Redesigning a nanobody against an anti-anti-sigma factor

The target is an anti-anti-sigma factor from Saccharopolyspora, or possibly one domain of it.

Target sequence: MVSNADSPGPVPPQRGGSRRAPGPAPGALRVRVFQPGEGVVVVQVEGELDLAARNLLTGPLNEQLEAAVTVLVLDLSHVTFINSEGAAALVEARRLAEGRRTELVLVSSRAVDRLLRLLELTGRFNYAAREESSAR

Starting nanobody, numbered sequentially rather than by an antibody scheme: QVQLVESGGGLVQAGGSLRLSCAASGIISSILLMGWYRQAPGKERELVAGIVMLSSVTYYADSVKGRFTISRDNAKNTVYLQMNSLKPEDTAVYYCAAYNRFELDYKYWGQGTQVTVSS

Predicted complex (target, then binder):
Amino acid sequence: MVSNADSPGPVPPQRGGSRRAPGPAPGALRVRVFQPGEGVVVVQVEGELDLAARNLLTGPLNEQLEAAVTVLVLDLSHVTFINSEGAAALVEARRLAEGRRTELVLVSSRAVDRLLRLLELTGRFNYAAREESSAR
Amino acid sequence: QVQLVESGGGLVQAGGSLRLSCAASGIISSILLMGWYRQAPGKERELVAGIVMLSSVTYYADSVKGRFTISRDNAKNTVYLQMNSLKPEDTAVYYCAAYNRFELDYKYWGQGTQVTVSS
């Protein structure tokens, strides 16, 4: 059981000032869900978190929150861009989690941290593992 | 990879306490979750308690809430399970597990430590 070939860089390159050259779907949102044990779920988000991506994220989050999980870890460490619609999705996720008595924990990235700070939302969330991946 | 070494198991009378330790080594920077699972004879392995690394967020199985406390020492990369008010039903092999965020469908496991609670 080797996962090394599947790691062509779990941290995608930063988006440049111009459109990215062809390659792995740049900017495309990917959402992955796994459950380490009953009551605990991790939702990993990769790419750009904007209005279109908000729709792709809402379904998986609602499914997990309706399953009565105790802890939901929202791993945003691979999010390379976020706008105000993306931030609104995070605020809504927090609101839903509070209503379900689910502890929501964010694993952030540089892009997410910067936007939440700009919008004065940093204090609205619990954070884990501020990995160096968001800074590099 | 990650190696996990448990210690602290043993035989204890009902109402007593034990403290389990799990030391993590190897490539530990990507560990997202660490915790404890247990497996009693004839039963499936079940979650006991866990902690989201580098945060204050912990979670517990209902059967141990109020009696067990999970904690960590980041300087030693060690997670502890303090087990108080032990009951015969807590008898099991206790396993430390670590969850790597890059290998979402895989957990690293220790070899397990036996806890036996006598009445």

Every structure and outcome here comes from comparing computer predictions, not from measurement.

Q: The nanobody's V52, in CDR2, rests against target V73, while its Y106, in CDR3, has no steady contact. Does V52W/Y106L compromise binding relative to the starting design?

A: Yes, severely, in the prediction. No reliable pose emerges, so the starting design stays. Tryptophan may be too bulky here, but either replacement could be responsible.

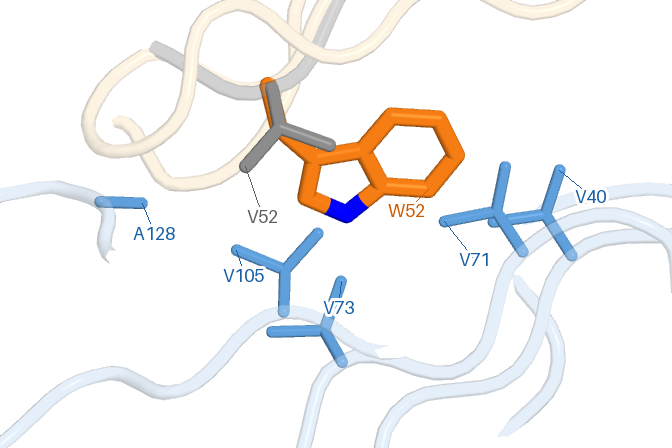
V52W overlaid on the earlier pose, with the old side chain gray, the new one orange, and target V40, V71, V73, V105 and A128 blue. Here and below, any dashes link polar atoms that lie close in one sampled model; some don't hold up in repeat predictions, and the text doesn't count them.

Q: L104 in CDR3 lies against target R32, F34 and Q44. What does L104S mean for binding?

A: Reduced predicted binding, and the candidate is dropped. The pose shifts and serine holds no steady contact, probably because it is too short and polar to cover that surface.

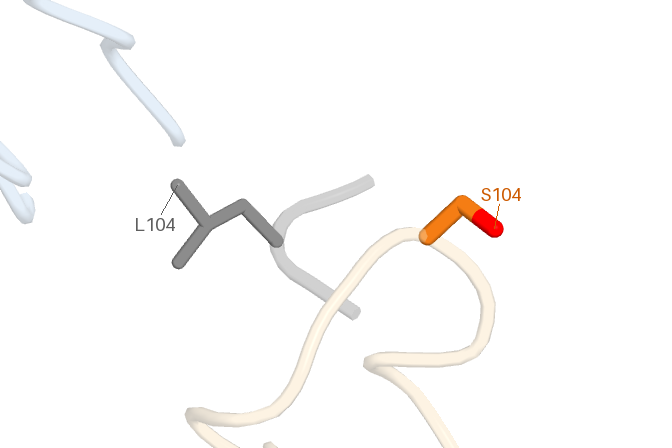
L104S, with the old binder overlaid on the new pose and no target residue close enough to draw.

Q: L33 in CDR1 touches target P36. Is L33G likely to be harmful?

A: Yes, it is predicted to be very harmful, leaving no trustworthy pose. Glycine has no side chain, so the likely cost is lost nonpolar contact with the proline ring.

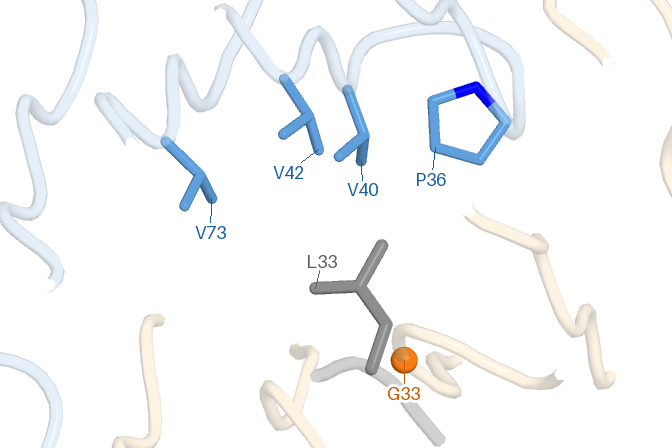
L33G beside target P36, V40, V42 and V73.

Q: Does L33F, at that same contact with target P36, compromise binding?

A: No, it is a predicted improvement and becomes the best design so far. F33 touches target P36 and V40. As the pose shifts, the nanobody's L47, Y59 and D105 gain contacts with target V40, G39 and F34, respectively. The larger hydrophobic side chain may seat the whole binder better.

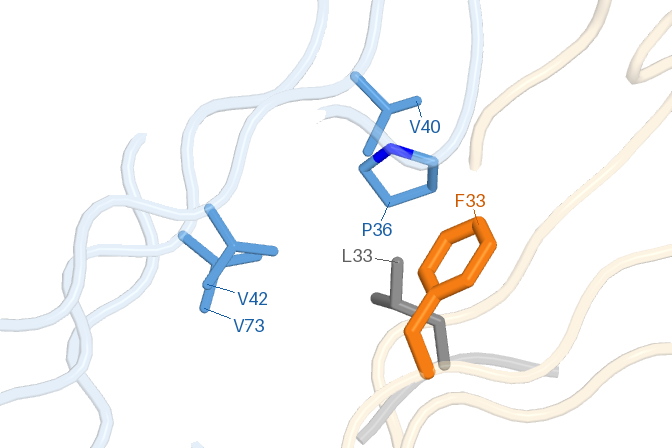
L33F beside target P36, V40, V42 and V73.

Q: S29 in CDR1 has no steady contact, while V57 in CDR2 nestles against target V71, E103 and V105. What is the consequence of adding S29D/V57L?

A: Greatly reduced predicted binding, with no dependable pose, so neither is kept. Leucine may fit poorly where compact valine sits, though the new negative charge cannot be ruled out.

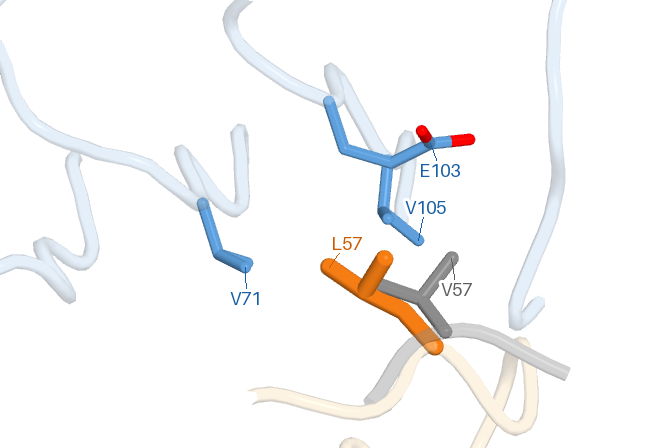
V57L overlaid on the earlier pose, with target V71, E103 and V105.

Q: D105 in CDR3 forms a salt bridge with target R32 and touches target F34. Is D105E likely to hurt?

A: No, it is predicted to be neutral, and aspartate stays. Glutamate makes the same contacts, suggesting that either acid can reach the arginine.

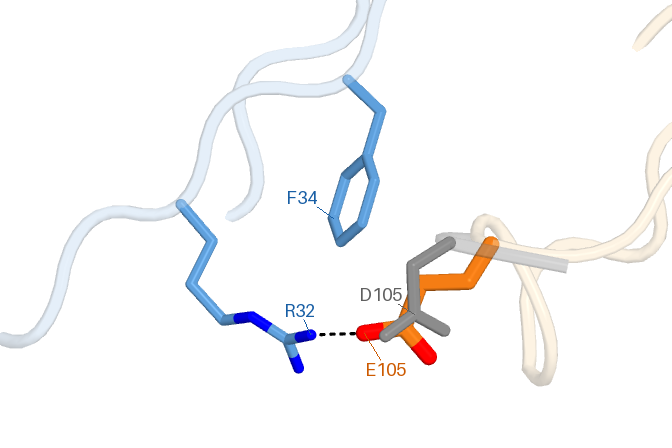
D105E with target R32 and F34.

Q: R101 in CDR3 makes a backbone hydrogen bond to target Q44. Does R101L compromise binding relative to the best design so far?

A: Yes, the predicted loss is large, and the binder cannot be placed reliably. Leucine could make the same backbone bond, so that contact does not explain the result.

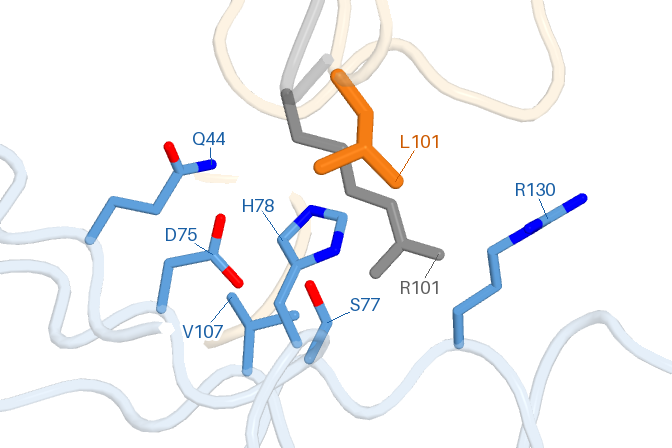
R101L overlaid on the earlier pose, with target Q44, D75, S77, H78, V107 and R130.

Q: Back in CDR2, where V52 meets target V73, what does V52D do to binding?

A: Predicted binding falls sharply, with no credible pose. The likely reason is the cost of stripping water from a charged group to press it against a nonpolar valine.

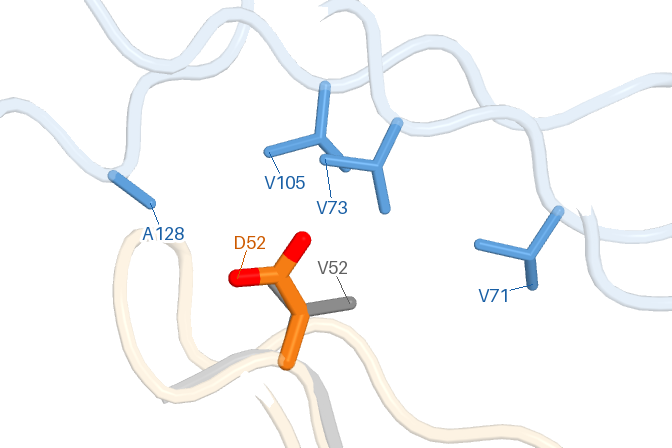
V52D overlaid on the earlier pose, with target V71, V73, V105 and A128.

Q: S55 in CDR2 sits against target A128. Is S55M likely to be harmful?

A: Yes, severe harm is predicted, and the pose becomes uncertain. There may be room for a small serine here but not for a long methionine.

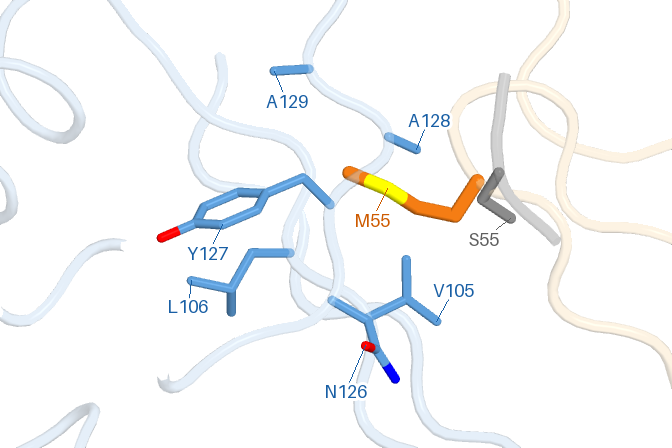
S55M overlaid on the earlier pose, near target V105, Y127, A128 and A129.

Q: Its CDR2 neighbor L54 only grazes target Y127, A128 and R130. Does L54G compromise binding?

A: No, predicted binding improves, and L54G joins L33F in the best design so far. The pose shifts, with G54 just brushing target Y127, A128 and A129. These faint contacts do not explain the gain, but glycine may let the loop settle more comfortably.

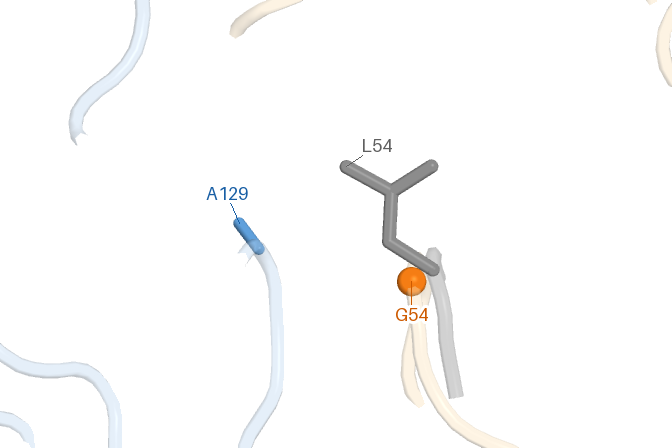
L54G near target A129, with the old binder overlaid on the new pose.

Q: V57 in CDR2 still contacts target V71, E103 and V105. What is the consequence of V57Y?

A: Much weaker predicted binding, so valine stays. In a shifted pose, tyrosine touches target T70, V71 and E103 but leaves target V105. The ring is probably too large for valine's niche.

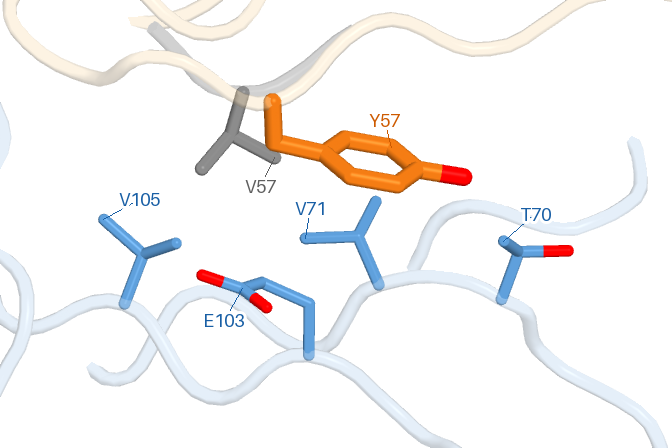
V57Y with target T70, V71, E103 and V105.

Q: I27 in CDR1 makes no lasting contact with the target. Is I27K likely to do harm?

A: No, the prediction is about the same, and the replacement is not kept. Lysine finds no steady partner either, which presumably is why the added charge matters little.

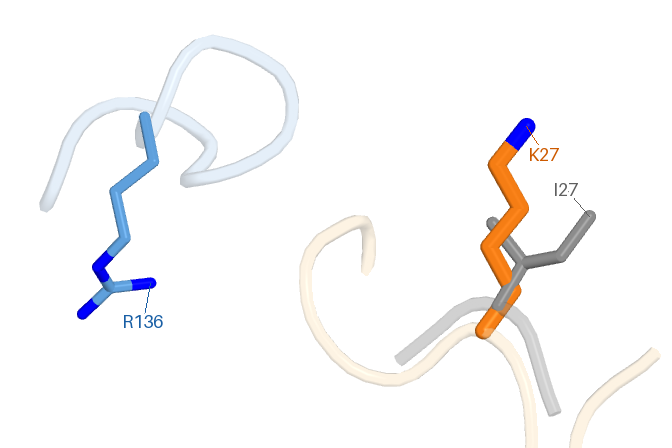
I27K with target R136.

Q: Y59 in CDR2 lies across target G39, V40 and T70. Does Y59L compromise binding?

A: Yes, predicted binding suffers badly. The pose moves, and leucine keeps target G39 and V40 but loses target T70. This spot seems to need tyrosine's reach, its flat ring or its hydroxyl.

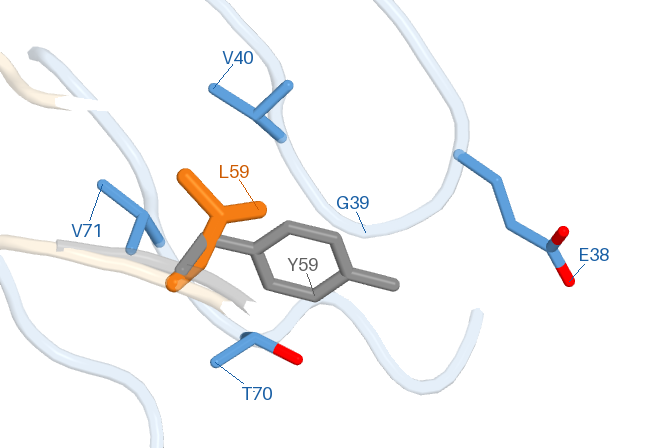
Y59L with target E38, G39, V40, T70 and V71.

Q: L32 in CDR1 leans on target V42 and V73. What does L32W mean for binding?

A: Reduced binding in the prediction, so leucine stays. Tryptophan keeps those partners and adds target F34 and P36, but the binder shifts. Its V52 trades target V73 for A128, and its Y99 and R101 gain target F34 and V107, respectively. Meanwhile its F33 loses target V40 and its F102 loses target H78. The big ring appears to win contacts at the expense of the overall fit.

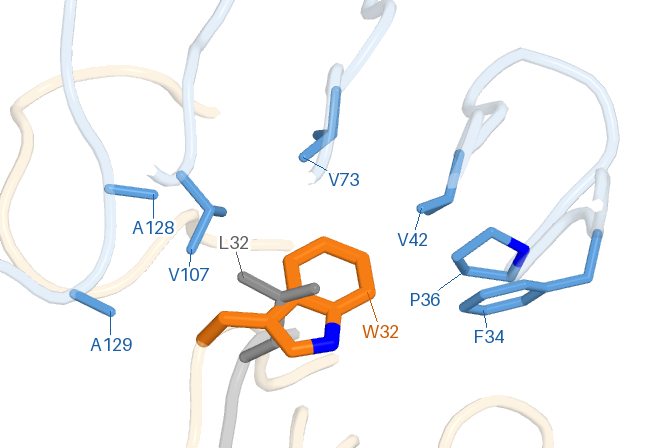
L32W near target F34, P36, V42, V73 and V107.

Q: S56 in CDR2 has no steady partner, and Y99 in CDR3 touches target P36. Is S56T/Y99M likely to be harmful?

A: No, it is predicted to help, and both replacements are carried forward. T56 still has no steady partner and M99 still touches target P36. The pose shifts, bringing the nanobody's K107 onto that proline while its F33 leaves target V40. Flexible methionine may fit better around the proline, but the two replacements cannot be credited separately.

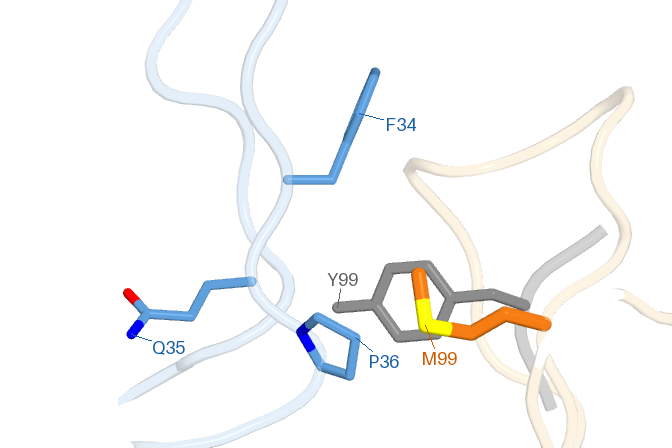
Y99M with target F34, Q35 and P36.

Q: S29 in CDR1 remains without a steady contact. What is the consequence of S29K?

A: Essentially unaltered predicted binding, so serine stays. Lysine skims target E131 and E132, and the nanobody's Y59 picks up target T70. The opposite charges are probably too loosely paired to help.

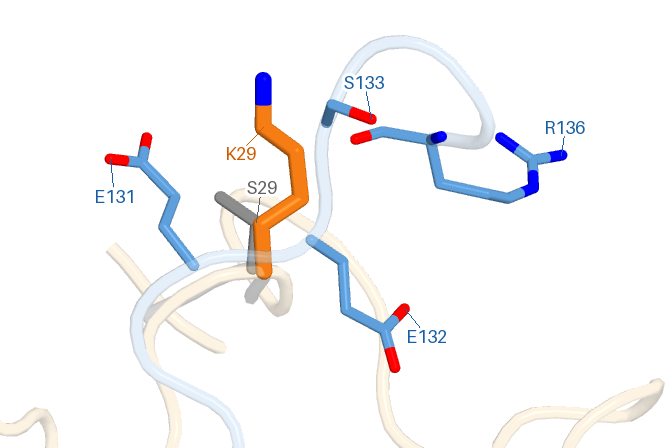
S29K with target E131, E132, S133 and R136.

The best design overall carries L33F/L54G/S56T/Y99M. It is predicted to bind far better than the starting nanobody, with a confidently modelled interface.

Final sequence: QVQLVESGGGLVQAGGSLRLSCAASGIISSILFMGWYRQAPGKERELVAGIVMGSTVTYYADSVKGRFTISRDNAKNTVYLQMNSLKPEDTAVYYCAAMNRFELDYKYWGQGTQVTVSS

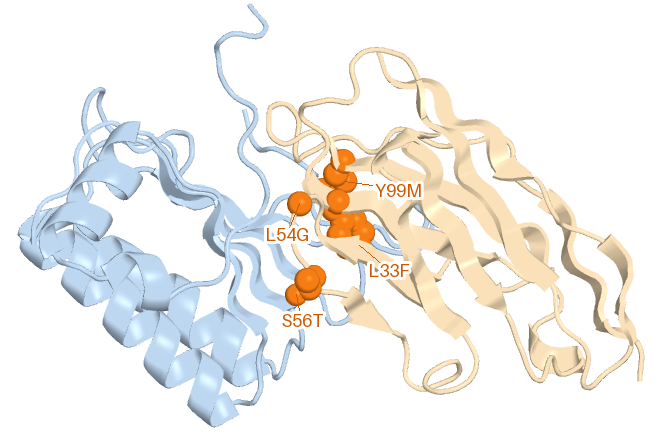
The final complex, with the target pale blue, the binder pale orange and the side chains that differ from the start as orange spheres.

The predictions favor a binder that covers the target's valine-rich strands with hydrophobic side chains of modest size. Nanobody L32 and V52 meet target V73, nanobody V57 meets target V71, E103 and V105, and nanobody L104 covers target F34, V42 and Q44. Next to that leucine, binder position 105 accepts either acid.

The target's loop around P36 is the other focus. The proline is surrounded by the binder's F33, M99 and K107, and its backbone takes a hydrogen bond from framework Y37. At binder position 33, phenylalanine is favored over leucine, and leucine strongly over glycine. Binder position 59 favors tyrosine, which in the final model covers target G39 and V40 and hydrogen bonds to the backbone of target E38. Where the binder's M53 pairs backbone to backbone with target A129, small residues are favored alongside it, at positions 54 and 55.

The predictions argue against aspartate at binder position 52, added bulk at 32, 55 or 57, trimming the side chains at 33, 59 or 104, and exchanging R101 for leucine. Lysine at the peripheral positions 27 and 29 brings no expected gain.